Fitting a minibinder to a Streptomyces GntR C-terminal domain

A protein surface that mixes greasy side chains with charged ones poses an awkward chemical problem. A binder must cover the nonpolar parts closely enough to exclude water, while leaving each nearby charge either solvated or paired. The site studied here, on a GntR C-terminal domain-containing protein from Streptomyces, had just such a mixture, with aromatic and aliphatic residues lying among arginines. Nothing was measured experimentally, and all structures and binding effects described here were computational predictions.

The target sequence was: MRSLFELRSCLEAQASQLAAVRGEPAVFAEFEDHFTRWHDLLRGPAVSDEQVSDYFALIRRFDEAVNKATDNSFLVDAMENLRVHVARVRRMAGHSQSRLEASASEHALIARAISRRDAALALHATHVHLHNSVEHFRHSWRPAERDAPEGQRTTTATETPR

The starting binder, 81 residues long, was: HPEVAAILRLLDEAERLLHRDGPHNAEEIHDRLQTIFERLSALARELGPGQPDVAALLDKFERVVDDYVYMVFAFYDPHAF

Predicted complex (target, then binder):
Amino acid sequence: MRSLFELRSCLEAQASQLAAVRGEPAVFAEFEDHFTRWHDLLRGPAVSDEQVSDYFALIRRFDEAVNKATDNSFLVDAMENLRVHVARVRRMAGHSQSRLEASASEHALIARAISRRDAALALHATHVHLHNSVEHFRHSWRPAERDAPEGQRTTTATETPR
Amino acid sequence: HPEVAAILRLLDEAERLLHRDGPHNAEEIHDRLQTIFERLSALARELGPGQPDVAALLDKFERVVDDYVYMVFAFYDPHAF
Repeated sequence: MRSLFELRSCLEAQASQLAAVRGEPAVFAEFEDHFTRWHDLLRGPAVSDEQVSDYFALIRRFDEAVNKATDNSFLVDAMENLRVHVARVRRMAGHSQSRLEASASEHALIARAISRRDAALALHATHVHLHNSVEHFRHSWRPAERDAPEGQRTTTATETPR
Repeated sequence: HPEVAAILRLLDEAERLLHRDGPHNAEEIHDRLQTIFERLSALARELGPGQPDVAALLDKFERVVDDYVYMVFAFYDPHAF
């Protein structure tokens, strides 16, 4: 599985690099502004589930813009051929607002790199973002340092909300 | 210790499902790994994480989780963008 992710990661970083060469700077400057505003929002009080959904919708629009800006249908098709349409796993990884805040900062950097035609920064910032995303998901499986084993689920305590 | 053998069987089953058809079974594999995590954590607390059988199970659990995580990011949406 790691080798397949290594391939996927290379394709994604290359897409950002090509977008920095071929994309319209104004489009990506606008995305940088949107991600910067989300970063500022996510630094504040807890956001709603609807706001989290709106943030992921922004990411989807950004990905579409990057893929379009590559002007390389073979690259886009290669990435899509790896994709499976069952999307529930992302919700199961959990969202921490601190991770969403970091995600917004990472995306703003990628968008800025593309808007400034900095192909090297776009490539490296994308790799950093993908690494951080994988590490966040992996850490959801680590035992909490202070969790007592008696904090094991008791079926009677948690089976029914109210 | 019978819990060691039980957890090892659960890990082997999850790993086989992951390698056979992981992308279409991601939710089930997630649920299985969560159950294994809870039982393995309890066993490590009872016997100590340094006990040889427990340490071997912890190492195997980490490898299976790595395969699952990389499968998710390879096949679903590698942009947690």

The binder met the target with its second helix, its third helix and the tail that followed. Helix 2 lay against target M92 and W141, helix 3 covered target L4, F5, V134 and F137, and the tail reached toward target E12 and R90. Each round altered the running best, initially this starting design, and was compared with it.

Round 1 tried E38→M + F81→M, best thought of as neutral for predicted binding. Binder position 38, on helix 2, made no lasting contact as either residue. At the tip of the tail, F81 had made a backbone hydrogen bond to target H129, whereas M81 lay against target A93 and F137 and bonded through its backbone to R99. The tail seemed to have exchanged one resting place for a comparable one, and neither change was kept.

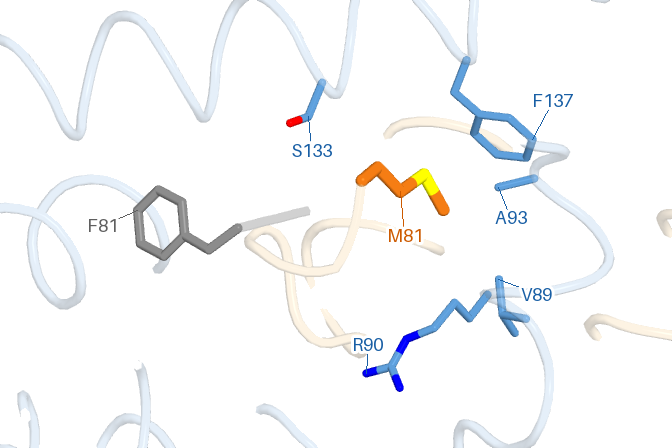
F81→M near target V89, R90, A93, S133 and F137, with the old binder laid onto the new pose; in the close-ups the old side chain is gray, the new one orange and the target's residues blue. The close-ups each come from a single predicted structure, whose polar contacts are dashed; some don't hold up in repeat predictions, and the text doesn't count them.

Round 2 checked Q34→K + P49→A, and predicted affinity went up by a large margin. On helix 2, K34 rested against target W141, as the glutamine had. A lysine can lay its methylenes along an indole and hold its charge near the electron-rich ring, which may have helped. In the loop after that helix, P49 had lacked a steady contact, and A49 only grazed target E145 and R146. Nearby, binder A44 and R45 came against E145, with R45 forming a salt bridge. This round could not divide the credit, and both changes entered the running best.

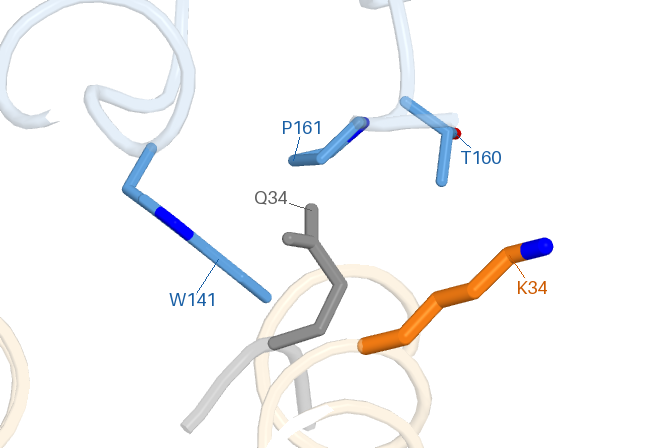
Q34→K, with target W141, T160 and P161.

In round 3, H79→F left predicted affinity about where the running best had it. The tail histidine had hydrogen-bonded to target E12 and touched D63 and H129. Phenylalanine, which has no polar side-chain atoms, kept only the contact with D63. Binder A80 also left target R90, but binder A26 reached M92 and E27 gained a salt bridge to R91, perhaps offsetting the losses. H79 stayed.

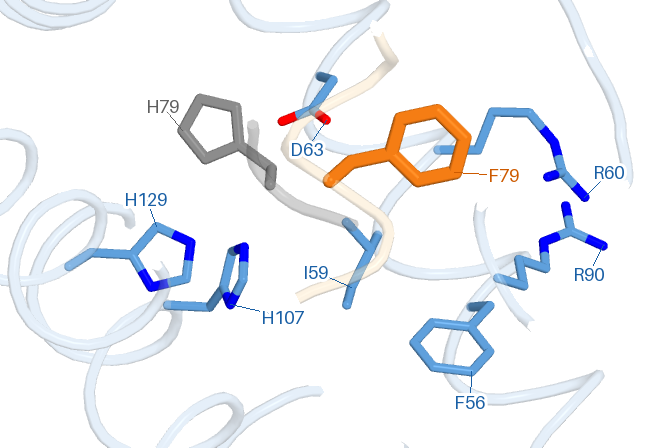
H79→F among target F56, R60, D63, R90 and H129.

Round 4 assessed F37→Y + F73→S, whose predicted binding was on par with that of the running best. On helix 2, Y37 still lay against target W141 and P143 but gave up the phenylalanine's contacts with R142 and the target's far C-terminal stretch. On helix 3, F73 had touched target F5, S133, V134 and F137, while the small serine reached only F5. The contacts did not explain why so much lost packing cost so little. The pair was set aside.

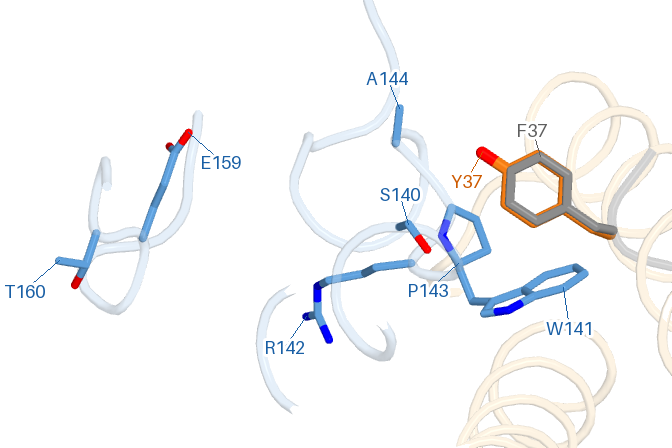
F37→Y beside target S140, W141, R142 and P143.

Round 5 brought A80→Q, which amounted to a neutral change for predicted binding. The tail alanine had sat against target R90, and the longer glutamine lay against F56 instead, while binder F81 lost a backbone hydrogen bond to target S103. An uncharged amide apparently offered no net benefit here, and A80 remained.

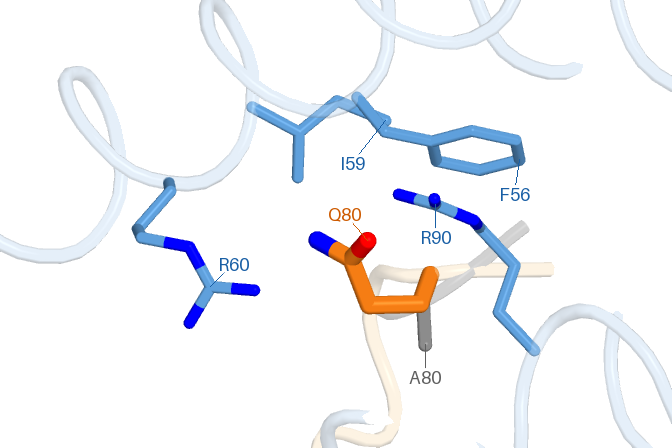
A80→Q, with target F56, I59, R60 and R90.

Round 6 checked H30→V + V69→A, and predicted affinity went down. V30, on helix 2, touched target M92 and W141 just as the histidine had. On helix 3, trimming valine to alanine preserved the contact with target F137 but lost V134. Farther away, binder R45 parted from target E145, and binder L58 lost its backbone hydrogen bond to R146. Thinner packing at 69 was a plausible cause, though neither change was tested alone. Both were dropped.

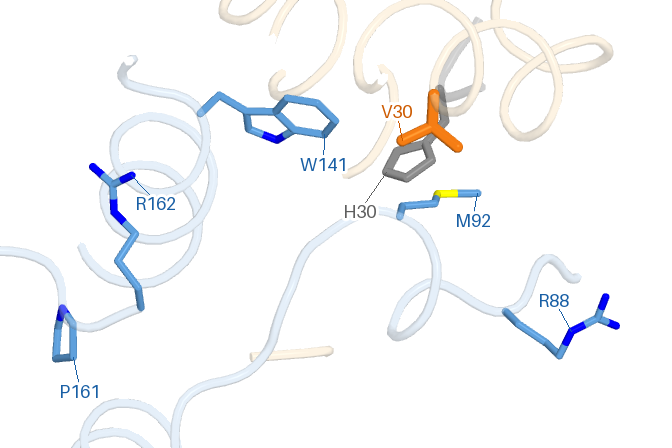
H30→V near target R88, M92 and W141.

In round 7, F75→W diminished predicted affinity relative to the running best. At the end of helix 3, F75 had nestled against target L4 and V84, with a hydrogen bond between its backbone and that of V84. Tryptophan kept this bond and the L4 contact, but packed against L82 in place of V84. The salt bridge from binder D66 to target R138 disappeared, as did the bond from binder L58 to R146. The larger ring may have nudged the whole helix, and F75 was retained.

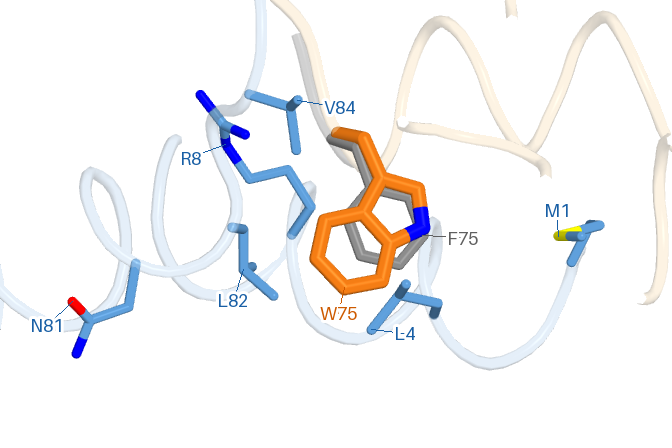
F75→W among target L4, R8, L82 and V84.

The variant in round 8 was A49→H + F73→T, and its predicted binding was weaker than that of the running best. H49 lost the alanine's faint touch on target E145 and R146, and binder A44 and D59 lost their contacts with those residues too. T73 reached target F5 and V134 but not S133 or F137. Since the still smaller serine had been tolerated in round 4, albeit with a different partner, lost bulk at 73 was not a sufficient explanation. Neither change went forward.

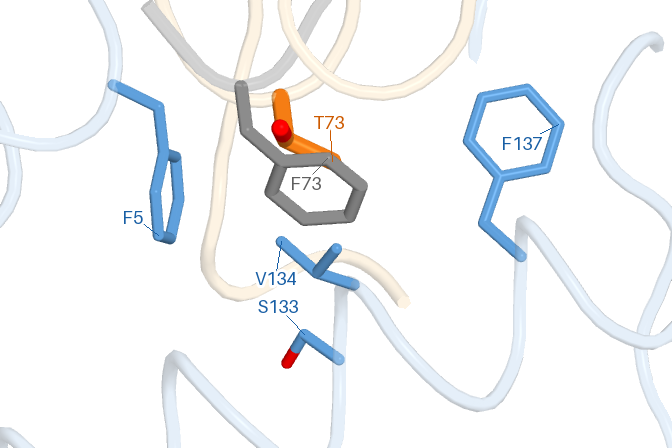
F73→T, with target F5, S133, V134 and F137.

Round 9 tried L58→Q, a downgrade to predicted binding. Early in helix 3, the leucine had leaned on target P143 and made a backbone hydrogen bond to R146. Glutamine held no steady contact, and binder A44 and R45 also let go of target E145. A nonpolar side chain against the proline ring probably helped to hold this stretch of the target in place. L58 stayed.

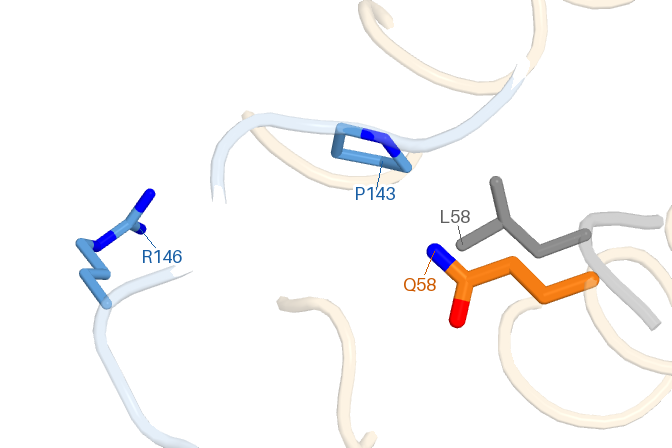
L58→Q beside target P143 and R146.

Round 10 checked Y76→G, and predicted affinity went up. The tyrosine, where the tail left helix 3, had covered target V84, V86 and V89. Glycine gave up that packing, kept the backbone hydrogen bond to target R8 and added one to R83. Binder H30 reached target A93, while binder F81 shifted from A93 and S103 to R90 and S133. Glycine permits backbone angles that other residues resist, so an easier turn into the tail may have outweighed the lost ring. G76 joined the running best.

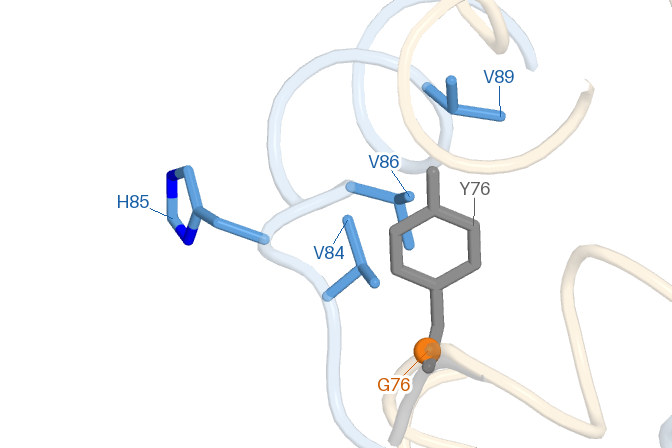
Y76→G next to target V84, H85, V86 and V89.

In round 11, K34→L left predicted affinity far below that of the running best. Leucine still touched target W141, but the salt bridge from binder R45 to target E145 was lost, along with a backbone hydrogen bond from binder F81 to R99. Lysine had now outperformed leucine directly and glutamine as part of a pair, suggesting that its positive charge mattered beyond simple contact with the ring. K34 was kept.

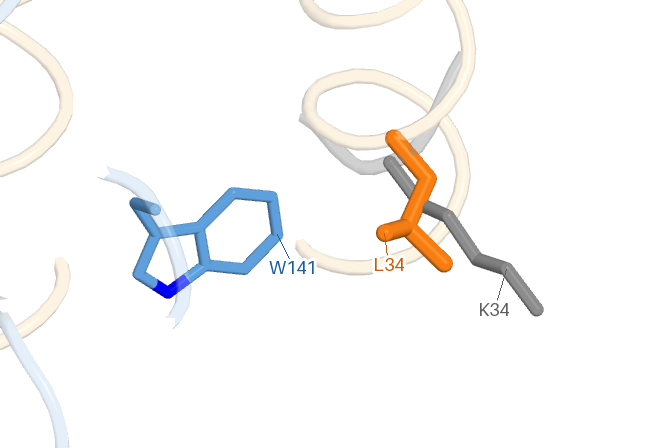
K34→L against target W141.

Round 12 assessed F61→I + D66→S, whose predicted binding was much weaker than that of the running best. On helix 3, F61 had rested against target W141 and D66 had formed a salt bridge with R138. The variant could not be placed on the target with any confidence, so its contacts could not be read. Losing the aromatic packing, the charge pair or both might have been responsible. It was discarded.

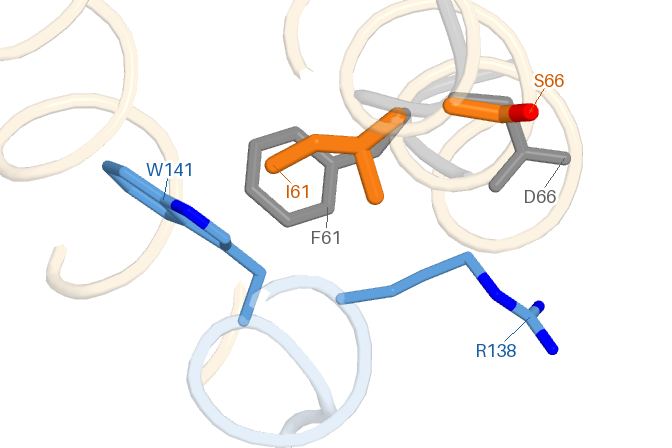
F61→I + D66→S, with the variant laid onto the earlier design's pose beside target R138 and W141.

Round 13 brought F73→M, an upgrade to predicted binding. Methionine touched the same target residues as phenylalanine had: F5, S133, V134 and F137. In the tail, binder P78 left target E12 and gained a backbone hydrogen bond to S133, while binder A80 reached F56 and bonded through its backbone to R90. A flexible chain may have fitted this patch more comfortably than a rigid ring, while keeping the coverage that serine and threonine lacked. M73 was carried forward.

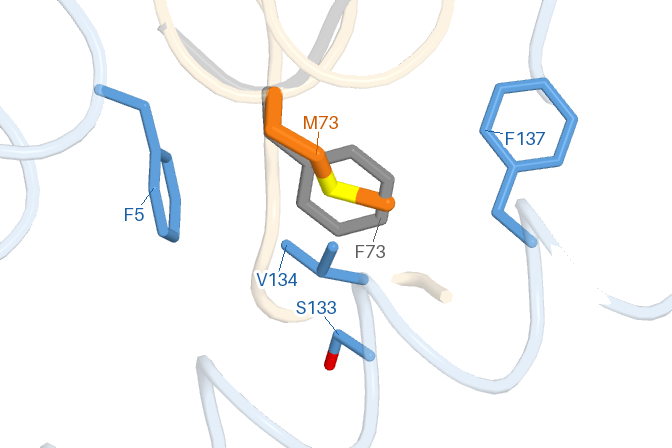
F73→M among target F5, S133, V134 and F137.

Round 14 checked F75→H, and predicted affinity was essentially flat. Histidine preserved the packing against target L4 and V84 and the backbone bond to V84, and added a hydrogen bond to the backbone of L82. Elsewhere, binder R45 lost hold of target E145. Taken with round 7, this suggested that a single ring suited the position better than a fused one, and that some polarity was acceptable. F75 remained.

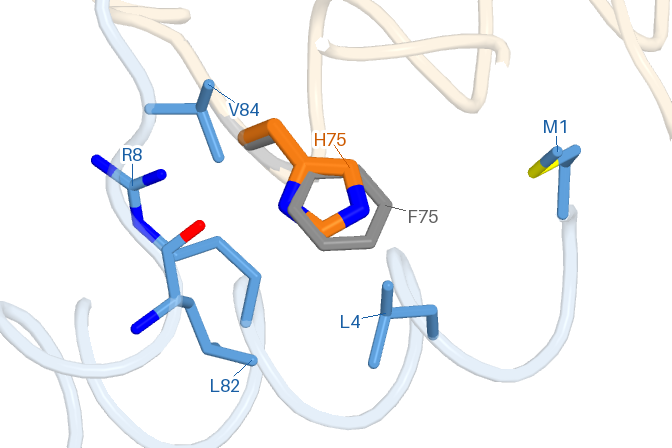
F75→H, with target L4, R8, L82 and V84.

In round 15, D66→R sharply diminished predicted affinity. In the running best, the aspartate formed salt bridges with target R2 and R138. Arginine put a positive charge where those residues had met a negative one, and the binder was modelled in a different pose, with R66 against target Q14. Repulsion was a likely contributor, although round 12 hinted that merely losing the acid could be costly. D66 stayed.

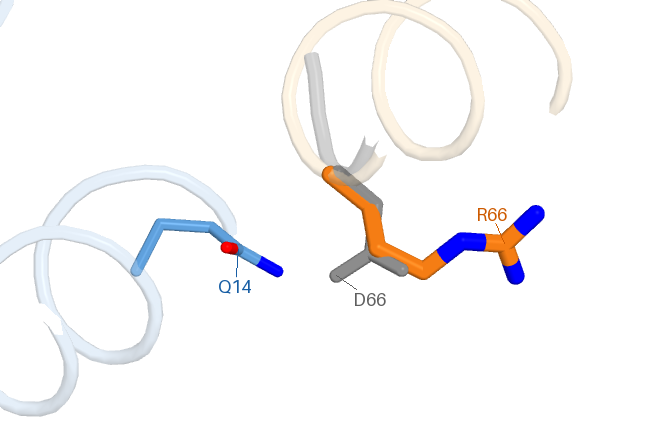
D66→R near target Q14, with the old binder laid onto the new pose.

The variant in round 16 was F37→R + A80→E, and its predicted binding was stronger than that of the running best. R37 stayed against target W141, gave up R142 and P143, and hydrogen-bonded to the backbone of S140. E80 kept the packing on target F56 and R90 and formed salt bridges with R60 and R90, which the neutral glutamine of round 5 could not have done. Elsewhere, binder S41 bonded to target E145, F61 met P143 and D77 paired with R83, no longer sitting near the like-charged D63. Both changes made chemical sense, neither was isolated, and both entered the running best.

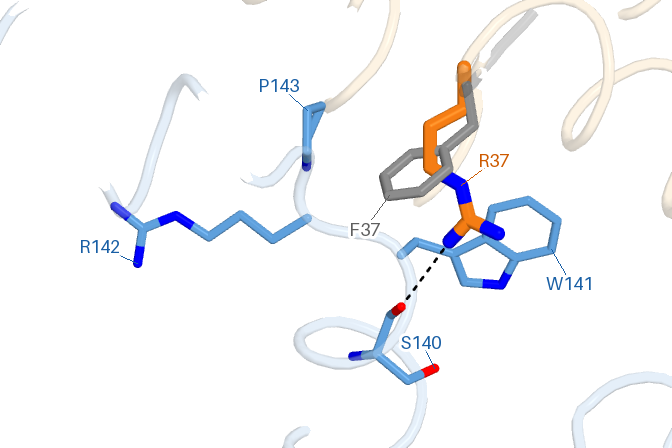
F37→R beside target S140, W141, R142 and P143.

Round 17 tried A49→P, a neutral change for predicted binding. The restored proline brushed target E145 as lightly as the alanine had. This reversal suggested that Q34→K had supplied most of the gain in round 2, although the surrounding design had changed since then. A49 was left in place.

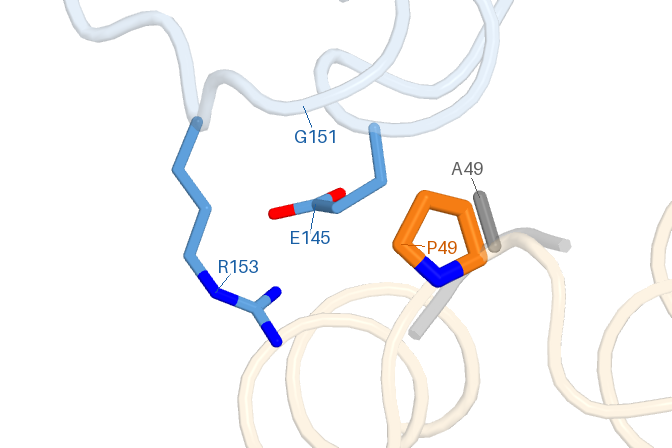
A49→P, with target E145, G151 and R153.

Round 18 checked V72→W, and predicted affinity fell steeply. On helix 3, the valine had fitted against target V89 and F137. Tryptophan kept F137 but met V86 instead of V89. Binder M73 lost target F137, H30 lost A93, and P78 lost its backbone bond to S133. The indole was probably too large for the space and pushed its neighbours off the surface. V72 was retained.

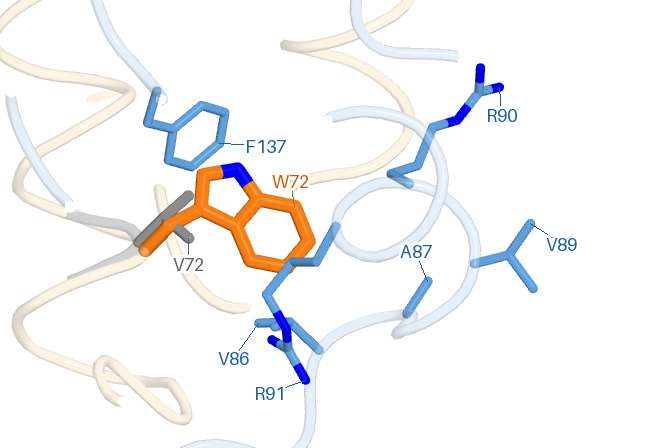
V72→W among target V86, V89, R90 and F137.

The best design overall was the one from round 16, predicted to bind far better than the start and modelled with a confident interface. It carried Q34→K + F37→R + P49→A + F73→M + Y76→G + A80→E.

Its sequence was: HPEVAAILRLLDEAERLLHRDGPHNAEEIHDRLKTIRERLSALARELGAGQPDVAALLDKFERVVDDYVYMVMAFGDPHEF

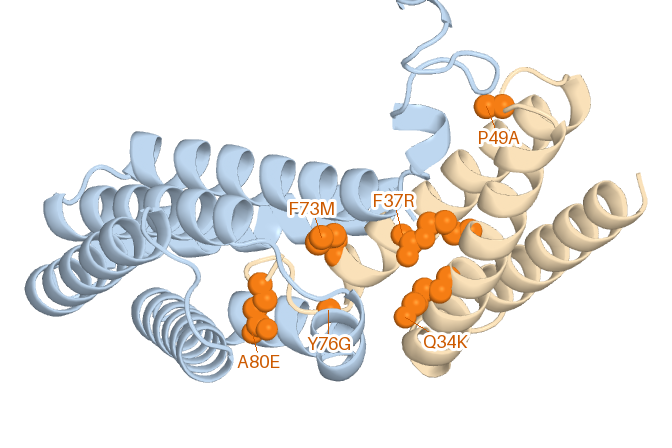
The whole final complex, with the target pale blue, the binder pale orange and the side chains that differ from the start shown as orange spheres.

Overall, the predictions favored a closely fitted nonpolar core on helix 3. Binder V69, V72 and M73 together covered target F5, V89, V134 and F137, with a small side chain preferred at 72 and flexible methionine at 73. Position 75 took a single ring, phenylalanine or histidine, against target L4 and V84, and glycine was preferred at the turn at 76.

Around that core, the predictions favored lysine at binder 34 beside target W141, leucine at 58 against P143, and aspartate at 66 facing R138. Arginine at 37, also on W141, and glutamate at 80, between target R60 and R90, were supported only as a pair. The changes to avoid were tryptophan at 72 or 75, leucine at 34, glutamine at 58 and a positive charge at 66, along with the paired changes that shrank 30 and 69, replaced 61 and 66, or put histidine at 49 with threonine at 73.